# Supplementary Note: Sequence Variants of a 72-Residue Minibinder Against Bacterial Nitrite Reductase

## Starting design and its placement

The target was a bacterial nitrite reductase, an enzyme that reduces nitrite; the sequence used may represent one domain of it. No binding was measured: both the structures and the outcomes described here were computed by a predictive model.

Target sequence: MPEKTNTVSLVMRIPAGRVPMDVMKEVCRIVEQYNLEMYLTTQQNLRINNVPEHALETIKARITPYGIAFKAKGLFPLPRVCVGAPHCKMAKIDTARLNENIMNVFADRTNIKEKFKMAIAGCTFGCSGTKYTDIAIEATGAGFNVYAGGKGGVSPRVGTRIQKAITETEVIKVIETLVDFHQKKTSKKQRMYKLLDDPSFPYQKV

Starting binder sequence: SREVEEAKRMIRELNKNVRDPKAAYILAQANQAVEPGDDDYTDPEELKIDVDDLDDEELEYLYYLIIYLLNQ

The two are predicted to dock like this:
């Protein structure tokens, strides 16, 4: 039946780009069984292409027991995360662990509006794209720097540093403040960089 | 500029017709140009572009991109 099968893509959310072995094995079995395409996304997720629409829920049910969530409207965004310690000699921290601590606080948030992307880097090289992301966290020898208002695309902008050398606990508080501000101040899709000009924006360039 | 204002007009018309497959395709490409990513857009409302969220450089770029795609 060459043309009547409708297909969809399924995006598996993969925290910090760290794919568990049992997840990888199950995905490989699924991809082989259904003759699908597996794609590593630019957001460090695992996308399965060409999924027959009628098989979607069955495939999801095979993956869900491993604790994997799928891309859906309103979820708190997974940050892009550099490889971090111990694999990167420049990294000041274990970035996957920082990501886990952040996501433990925010993962249950609902109705998160679009245009709120995050990135985490273990040093100022910003390999995860921290300079070009709505909210960015970079580790330094003195603590964490936080940037807001970066974006990519055809009109890229470097984020503004709004915190310098703060603690992890303070980083989590800053993220909470920014996500709440973004949710409160936008009734539409609106990028963080425009909110920096709001007189009530809670931070200044530092 | 003329290109910026025409881009806004074209985007608003595309938004209005987002359920048309060609309009949806054009909006998907426009979204990718201003917010790079490789996730699919499956909800038509997510394809709509708020022209007030775009800067003039993005709007000028989209002017030429949309004209190109309309002429394919």
């Amino acid at each position: 039946m060459p043309e009547k099968t409708n297909t969809v893509s399924l995006v598996m959310r993969i925290p910090a780009g760290r794919v568990p072995m049992d997840v990888m094995k199950e995905v490989c079995r699924i991809v082989e069984q259904y003759n699908l395409e597996m794609y590593l996304t630019t957001q460090q997720n695992l996308r399965i292409n060409n999924v027959p629409e009628h098989a979607l829920e069955t495939i999801k049910a095979r993956i869900t027991p491993y604790g994997i969530a799928f891309k859906a409207k309103g979820l708190f965004p997974l940050p892009r995360v550099c490889v971090g310690a111990p694999h990167c000699k420049m990294a000041k921290i274990d970035t996957a662990r920082l990501n886990e601590n952040i996501m433990n606080v925010f993962a249950d948030r609902t109705n998160i509006k679009e245009k709120f992307k995050m990135a985490i880097a273990g040093c100022t090289f910003g390999c995860s794209g921290t300079k070009y992301t709505d909210i960015a966290i970079e580790a330094t020898g003195a603590g964490f720097n936080v940037y807001a208002g970066g974006k990519g695309g055809v009109s890229p902008r470097v984020g503004t540093r709004i915190q310098k050398a703060i603690t992890e606990t303070e980083v989590i508080k800053v993220i909470e403040t920014l996500v709440d501000f973004h949710q409160k101040k936008t009734s539409k899709k609106q990028r963080m960089y425009k909110l920096l000009d709001d007189p009530s924006f809670p931070y200044q360039k530092v | 500029s003329r290109e910026v204002e025409e881009a806004k007009r074209m985007i608003r018309e595309l938004n209005k017709n987002v359920r048309d497959p060609k309009a949806a395709y054009i909006l998907a490409q426009a979204n990718q140009a201003v917010e790079p990513g490789d996730d699919d857009y499956t909800d038509p409302e997510e394809l709509k572009i708020d022209v007030d969220d775009l800067d003039d450089e993005e709007l000028e770029y989209l002017y030429y991109l949309i004209i190109y795609l309309l002429n394919q």

The binder met the target mainly through the long acidic loop between its second and third helices, with the flanking helix ends contributing. The facing surface was rich in lysine and arginine. In the loop, binder Glu35 formed salt bridges with target Lys117 and Arg191, Asp53 with Lys115, and Asp55 with Lys151. At the start of helix 3, Glu58 also paired with Lys151, while Glu57 hydrogen-bonded to Ser155. Several loop residues, including Glu46, Lys48 and Asp52, added hydrogen bonds through their backbones. Each variant below was compared with the baseline, meaning the best design up to that point.

## Glu57→Gln

Glu57→Gln, binder against the target: no predicted change from the baseline. Binder residue 57 sat at the start of helix 3, where Glu57 hydrogen-bonded to and packed against target Ser155. Gln57 kept both contacts and added a hydrogen bond to the backbone of Val154. The polar amide probably substituted well because Glu57 had no salt bridge to lose. The mutation was not carried forward.

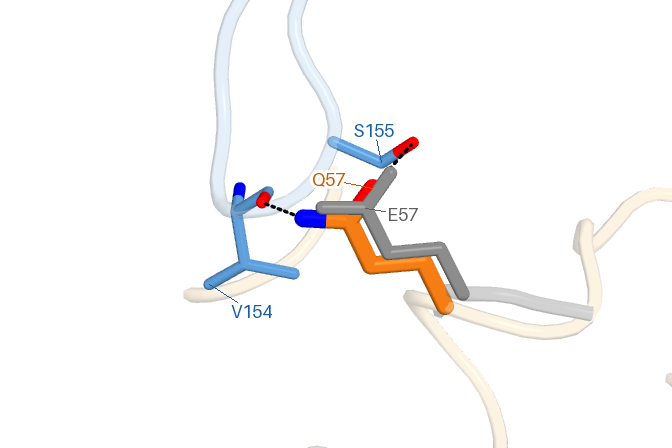
Close-up of Glu57→Gln, with the old side chain in gray, the new one in orange and target residues Val154 and Ser155 in blue. The close-ups each come from a single predicted structure, whose polar contacts are dashed; only those that persist from model to model count as bonds in the text.

## Glu46→Asp with Glu57→Lys

Binding by the Glu46→Asp, Glu57→Lys variant was predicted to resemble that of the baseline. In the loop, Asp46 kept the backbone hydrogen bond to target Lys189 and stayed near the like-charged Glu114, but gained a salt bridge with Lys73. On helix 3, Lys57 still packed against Ser155 but lost the hydrogen bond. The new salt bridge may have offset that loss, though the paired mutations could not be separated. The baseline stood.

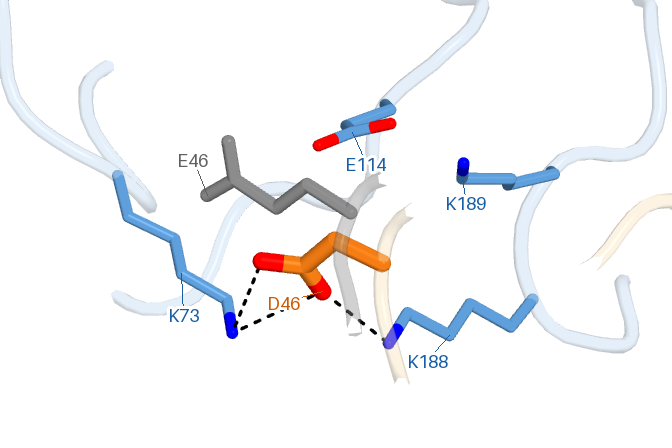
Close-up of Glu46→Asp, showing target residues Lys73, Glu114, Lys188 and Lys189.

## Asp39→Asn

If Asp39→Asn was introduced, the predicted verdict for binding was no change. Asp39, in the loop, had rested against target Lys71; Asn39 made only slight contact with Arg47. The backbone hydrogen bond from binder Asp52 to Lys194 also disappeared. Asp39 had formed no salt bridge, which may be why removing its charge cost little. Asp39 was retained.

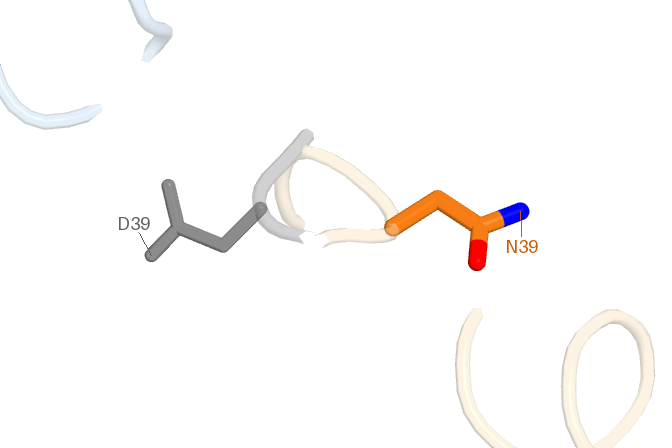
Close-up of Asp39→Asn, with the old binder laid onto the new pose; no target residue was close enough to be drawn.

## Ala33→Leu with Asp39→Tyr

Under the Ala33→Leu, Asp39→Tyr variant, interaction with the target was predicted to be strongly disfavoured. Near the end of helix 2, Leu33 kept the backbone hydrogen bond to target Val154 and added side-chain packing against it. Tyr39 lost the contact with Lys71 and only grazed Arg47. Elsewhere, binder Asp53 lost its salt bridge with Lys115, although Glu46 gained one with Lys71. The added bulk may have disturbed the loop, but neither mutation could be blamed individually. Both were dropped.

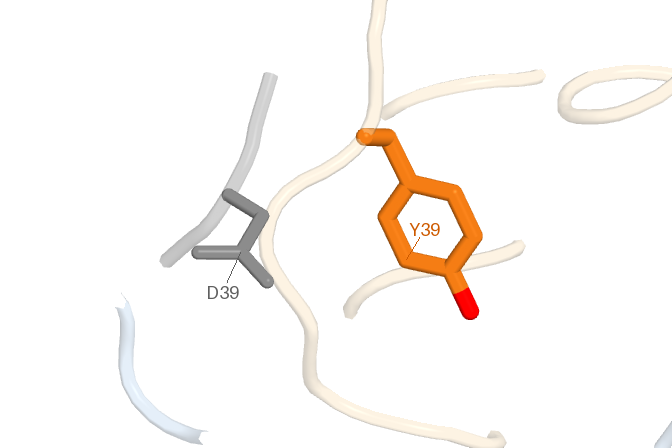
Close-up of Asp39→Tyr, with the old binder laid onto the new pose; no target residue was close enough to be drawn.

## Asp40→Ala

Asp40→Ala, binder against the target: no predicted change from the baseline. Asp40 had only brushed target Ser9, Arg47 and Lys71 from the loop, and Ala40 kept just a slight touch on Lys71. The salt bridge between binder Glu35 and Arg191 was also lost. The small effect was plausible for a side chain that had no firm contact in this pose. Asp40 stayed in the baseline.

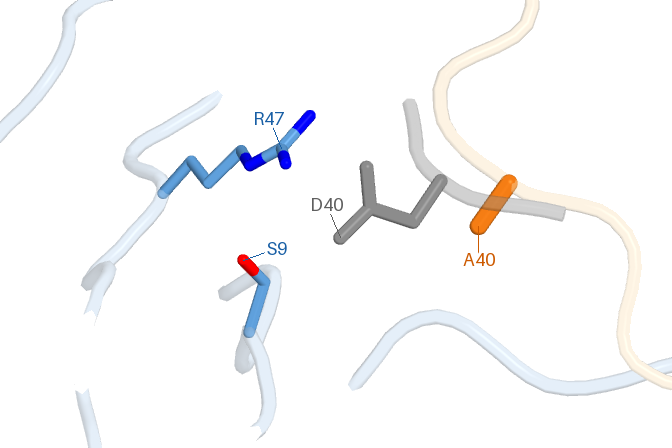
Close-up of Asp40→Ala, showing target residues Ser9 and Arg47.

## Ala23→Gly

Binding by the Ala23→Gly variant was predicted to resemble that of the baseline. Residue 23 lay on helix 2 and had no steady contact with the target before or after the mutation. Glycine generally makes helices more flexible, but no cost appeared here, probably because the position was remote from the interface. Ala23 was kept.

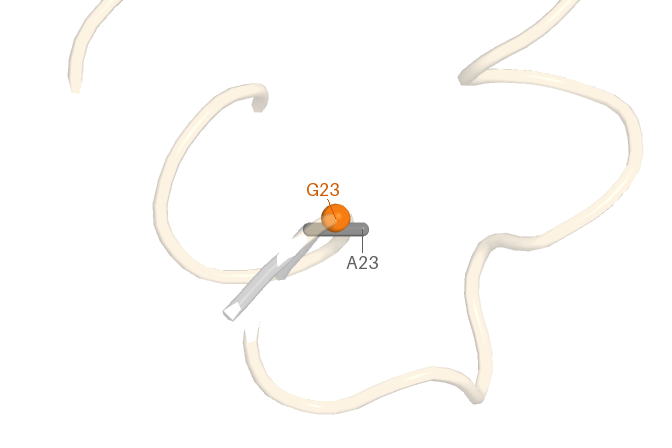
Close-up of Ala23→Gly; no target residue was close enough to be drawn.

## Asp52→Thr with Glu58→Tyr

If Asp52→Thr and Glu58→Tyr were introduced together, the predicted verdict for binding was impairment. In the loop, Thr52 lost the backbone hydrogen bond to target Lys194, keeping only light contact with it and Tyr193. On helix 3, Tyr58 exchanged the Lys151 salt bridge and Ser155 packing for packing against Val154. Binder Asp38 meanwhile gained salt bridges with Lys115 and Lys117. With gains and losses mixed, the contacts did not settle which mutation was responsible. The baseline was unchanged.

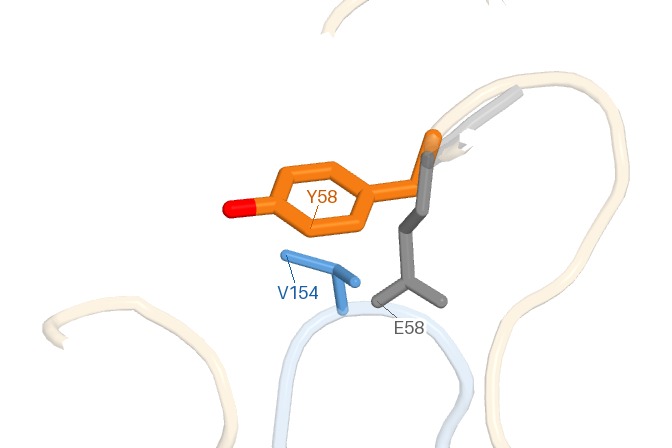
Close-up of Glu58→Tyr, with the old binder laid onto the new pose, showing target residue Val154.

## Asp39→Ser with Asp53→Gly

Under the Asp39→Ser, Asp53→Gly variant, interaction with the target was predicted to be disfavoured. Ser39 had no steady contact in place of the earlier one with target Lys71. Gly53 lost the salt bridge with Lys115, the hydrogen bond to the backbone of Arg191, and the packing on Gln190 and Arg191. The lost charge and side chain at position 53 offered a likely explanation, especially as Asn39 had been tolerated, but Gly53 was not tested alone. Neither mutation was carried forward.

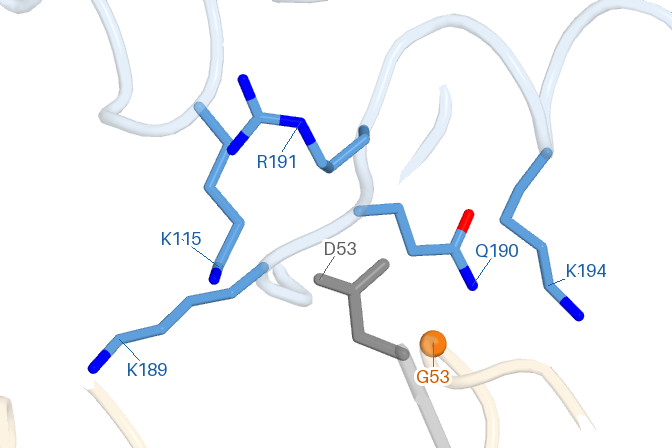
Close-up of Asp53→Gly, showing target residues Lys115, Lys189, Gln190, Arg191 and Lys194.

## Ala33→Leu with Glu46→Arg

Ala33→Leu with Glu46→Arg, binder against the target: a predicted regression from the baseline. Leu33 again packed against target Val154 while keeping its backbone hydrogen bond. Arg46 turned the like-charge approach to Glu114 into a salt bridge but lost the backbone hydrogen bond to Lys189. Nearby, contacts with target Tyr39 passed from binder Asp38 to binder Asp39. Placing a positive charge on a lysine-rich surface may have been unfavourable overall, though Leu33 could equally have contributed. Ala33 and Glu46 remained.

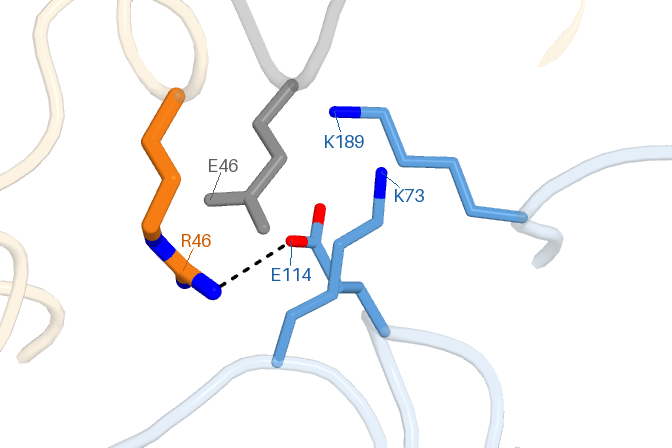
Close-up of Glu46→Arg, showing target residues Lys73, Glu114 and Lys189.

## Val34→Leu

Binding by the Val34→Leu variant was predicted to trail that of the baseline. At the end of helix 2, Val34 had lightly touched target Gly152, Gly153 and Val154; Leu34 touched only Gly153. Further along the binder, Asp53 lost its salt bridge with Lys115 and Asp55 its salt bridge with Lys151. The longer side chain may have fitted poorly and shifted the acidic loop away from its lysine partners. Val34 was retained.

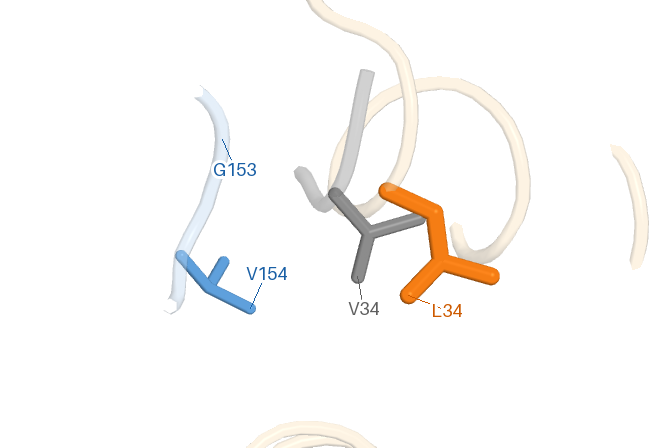
Close-up of Val34→Leu, showing target residues Gly153 and Val154.

## Glu58→Ile

If Glu58→Ile was introduced, the predicted verdict for binding was no change. Ile58 lost the salt bridge with target Lys151 but still packed against Ser155 from helix 3. Binder Glu35 gained a hydrogen bond to the backbone of Gly152. Binder Asp55 could still pair with Lys151, which may have cushioned the loss. Glu58 stayed in the baseline.

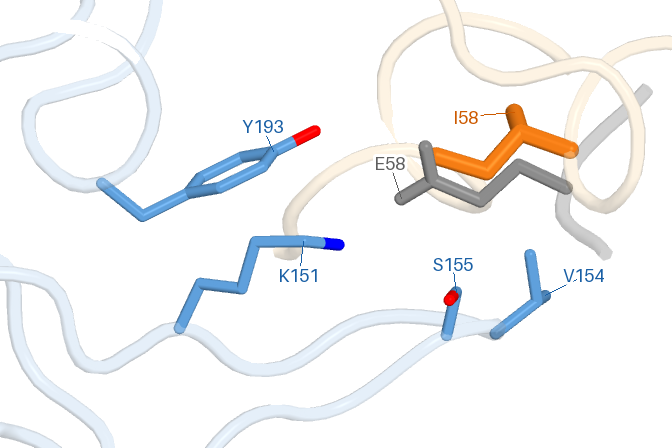
Close-up of Glu58→Ile, showing target residues Lys151, Val154, Ser155 and Tyr193.

## Asp55→Met with Glu58→Leu

Under the Asp55→Met, Glu58→Leu variant, interaction with the target was predicted to be strongly disfavoured. In the baseline, both acids had formed salt bridges with target Lys151, and Asp55 had hydrogen-bonded to Ser155. The model did not place the variant reliably, so its new contacts could not be interpreted. Removing both negative partners of Lys151 at once was a plausible cause, but the individual contributions remained unknown. Both acids were kept.

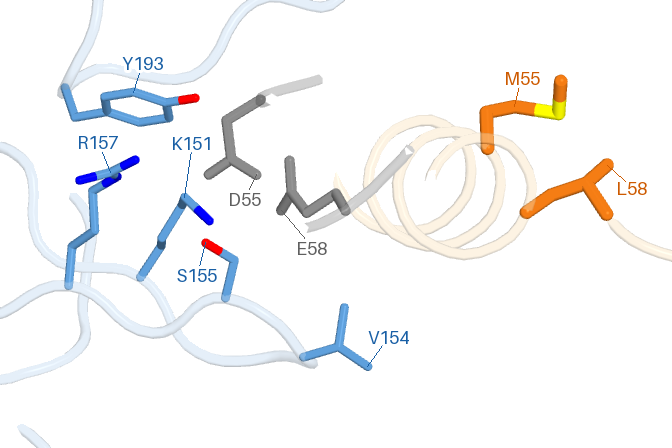
Close-up of Asp55→Met and Glu58→Leu, with the variant laid onto the earlier design's pose, showing target residues Lys151, Val154, Ser155, Arg157 and Tyr193.

## Glu35→Tyr

Glu35→Tyr, binder against the target: a predicted improvement on the baseline. At the beginning of the loop, Glu35 had formed salt bridges with target Lys117 and Arg191. Tyr35 gave these up and packed against Lys115 and Arg191. Binder Asp38 gained salt bridges with Lys115 and Lys117, and Val34 gained a backbone hydrogen bond to Arg191. An aromatic ring can pack well against long cationic side chains, which may have compensated for the lost charge. Tyr35 entered the new baseline.

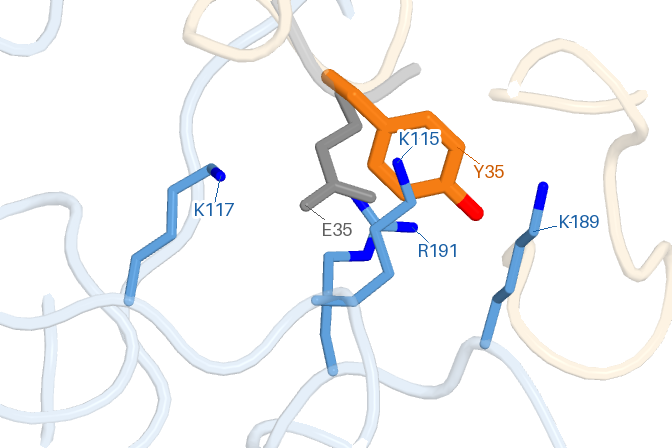
Close-up of Glu35→Tyr, showing target residues Lys115, Lys117, Lys189 and Arg191.

## Glu58→Ile in the Tyr35 background

Binding by the Glu58→Ile variant, now carrying Tyr35, was predicted to trail that of the baseline by a wide margin. Here Glu58 had bridged both target Lys151 and Arg191; Ile58 kept only the packing against Ser155. The backbone hydrogen bonds from binder Val34 to Arg191 and from Glu45 to Lys189 were also lost. With Glu35 gone, Glu58 may have become more important as an acidic partner for Arg191, which would fit the milder result in the earlier background. Glu58 was retained.

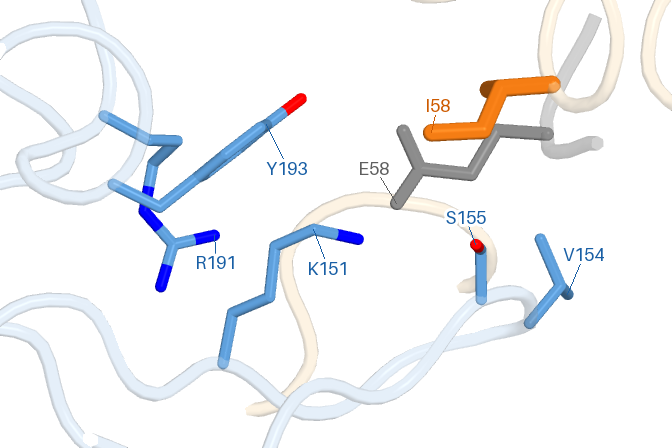
Close-up of Glu58→Ile in the Tyr35 background, showing target residues Lys151, Val154, Ser155, Arg191 and Tyr193.

## Asn31→His with Gly37→Trp

If Asn31→His and Gly37→Trp were introduced together, the predicted verdict for binding was improvement. On helix 2, His31 replaced a slight touch on target Lys115 with a hydrogen bond. In the loop, Gly37 had offered only a backbone hydrogen bond to Gln43; Trp37 instead packed against Thr42, Gln43, Arg80 and Tyr132. The large aromatic surface probably helped, but the two mutations were not separated. Both joined Tyr35 in the baseline.

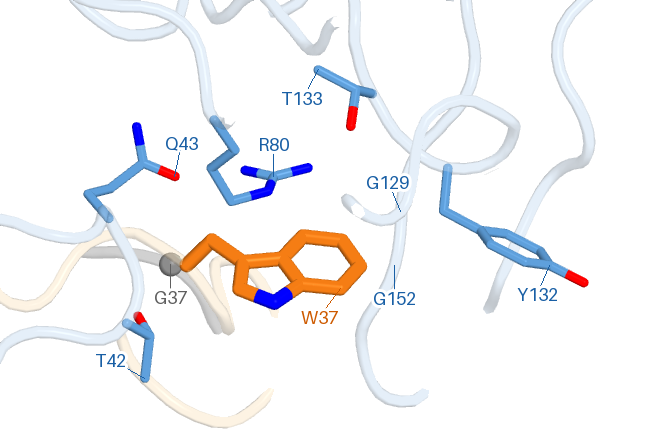
Close-up of Gly37→Trp, showing target residues Thr42, Gln43, Arg80, Gly129, Tyr132, Thr133 and Gly152.

## Tyr41→Asp

Under the Tyr41→Asp variant, interaction with the target was predicted to be favoured over the baseline. Tyr41 had made only slight contact with target Val11, Arg47 and Lys71 from the loop, whereas Asp41 formed a salt bridge with Arg47. Neighbouring binder Asp39 gained hydrogen bonds to Thr41 and Asn45. Opposite charge offered a simple reason for the gain. Asp41 was added to the baseline.

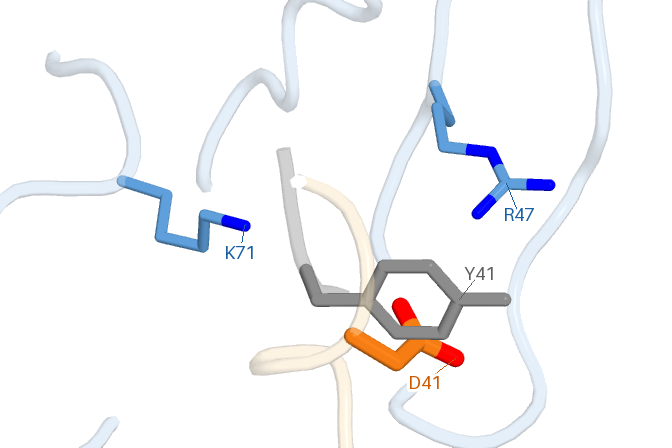
Close-up of Tyr41→Asp, showing target residues Arg47 and Lys71.

## Final design

The best design overall carried Asn31→His, Glu35→Tyr, Gly37→Trp and Tyr41→Asp, and was predicted to bind far better than the starting design.

Final binder sequence: SREVEEAKRMIRELNKNVRDPKAAYILAQAHQAVYPWDDDDTDPEELKIDVDDLDDEELEYLYYLIIYLLNQ

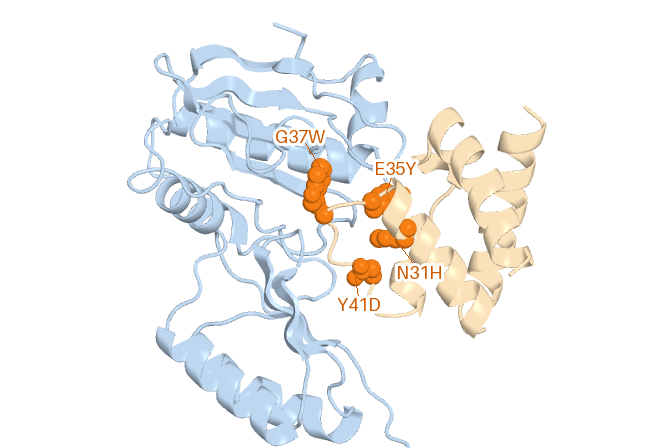
The whole final complex, with the target in pale blue, the binder in pale orange and the side chains that differ from the starting design as orange spheres.

## What this target wants from a binder

The predictions favoured an acidic loop against this basic surface, with aromatic residues at selected points. Asp41 suited target Arg47. Asp55 and Glu58 faced Lys151, and Glu58 also reached Arg191; replacing Glu58 was tolerated at first but was costly once Tyr35 was present. Asp53 probably deserved to be kept, although its loss was tested only alongside a change at position 39.

Charge was not the best choice everywhere. Position 35 favoured Tyr over Glu, and position 37 appeared to favour Trp, with the caveat that His31 arrived with it. Val34 was preferred to the bulkier Leu. Leu33 occurred in two weakened variants, so it merited caution rather than a firm verdict, as did Arg46. Position 57 tolerated Gln, and position 23, away from the interface, tolerated Gly. Asn39 and Ala40 were neutral in the starting background, but neither was retested in the final one, where Asp39 and Asp40 made firmer contacts.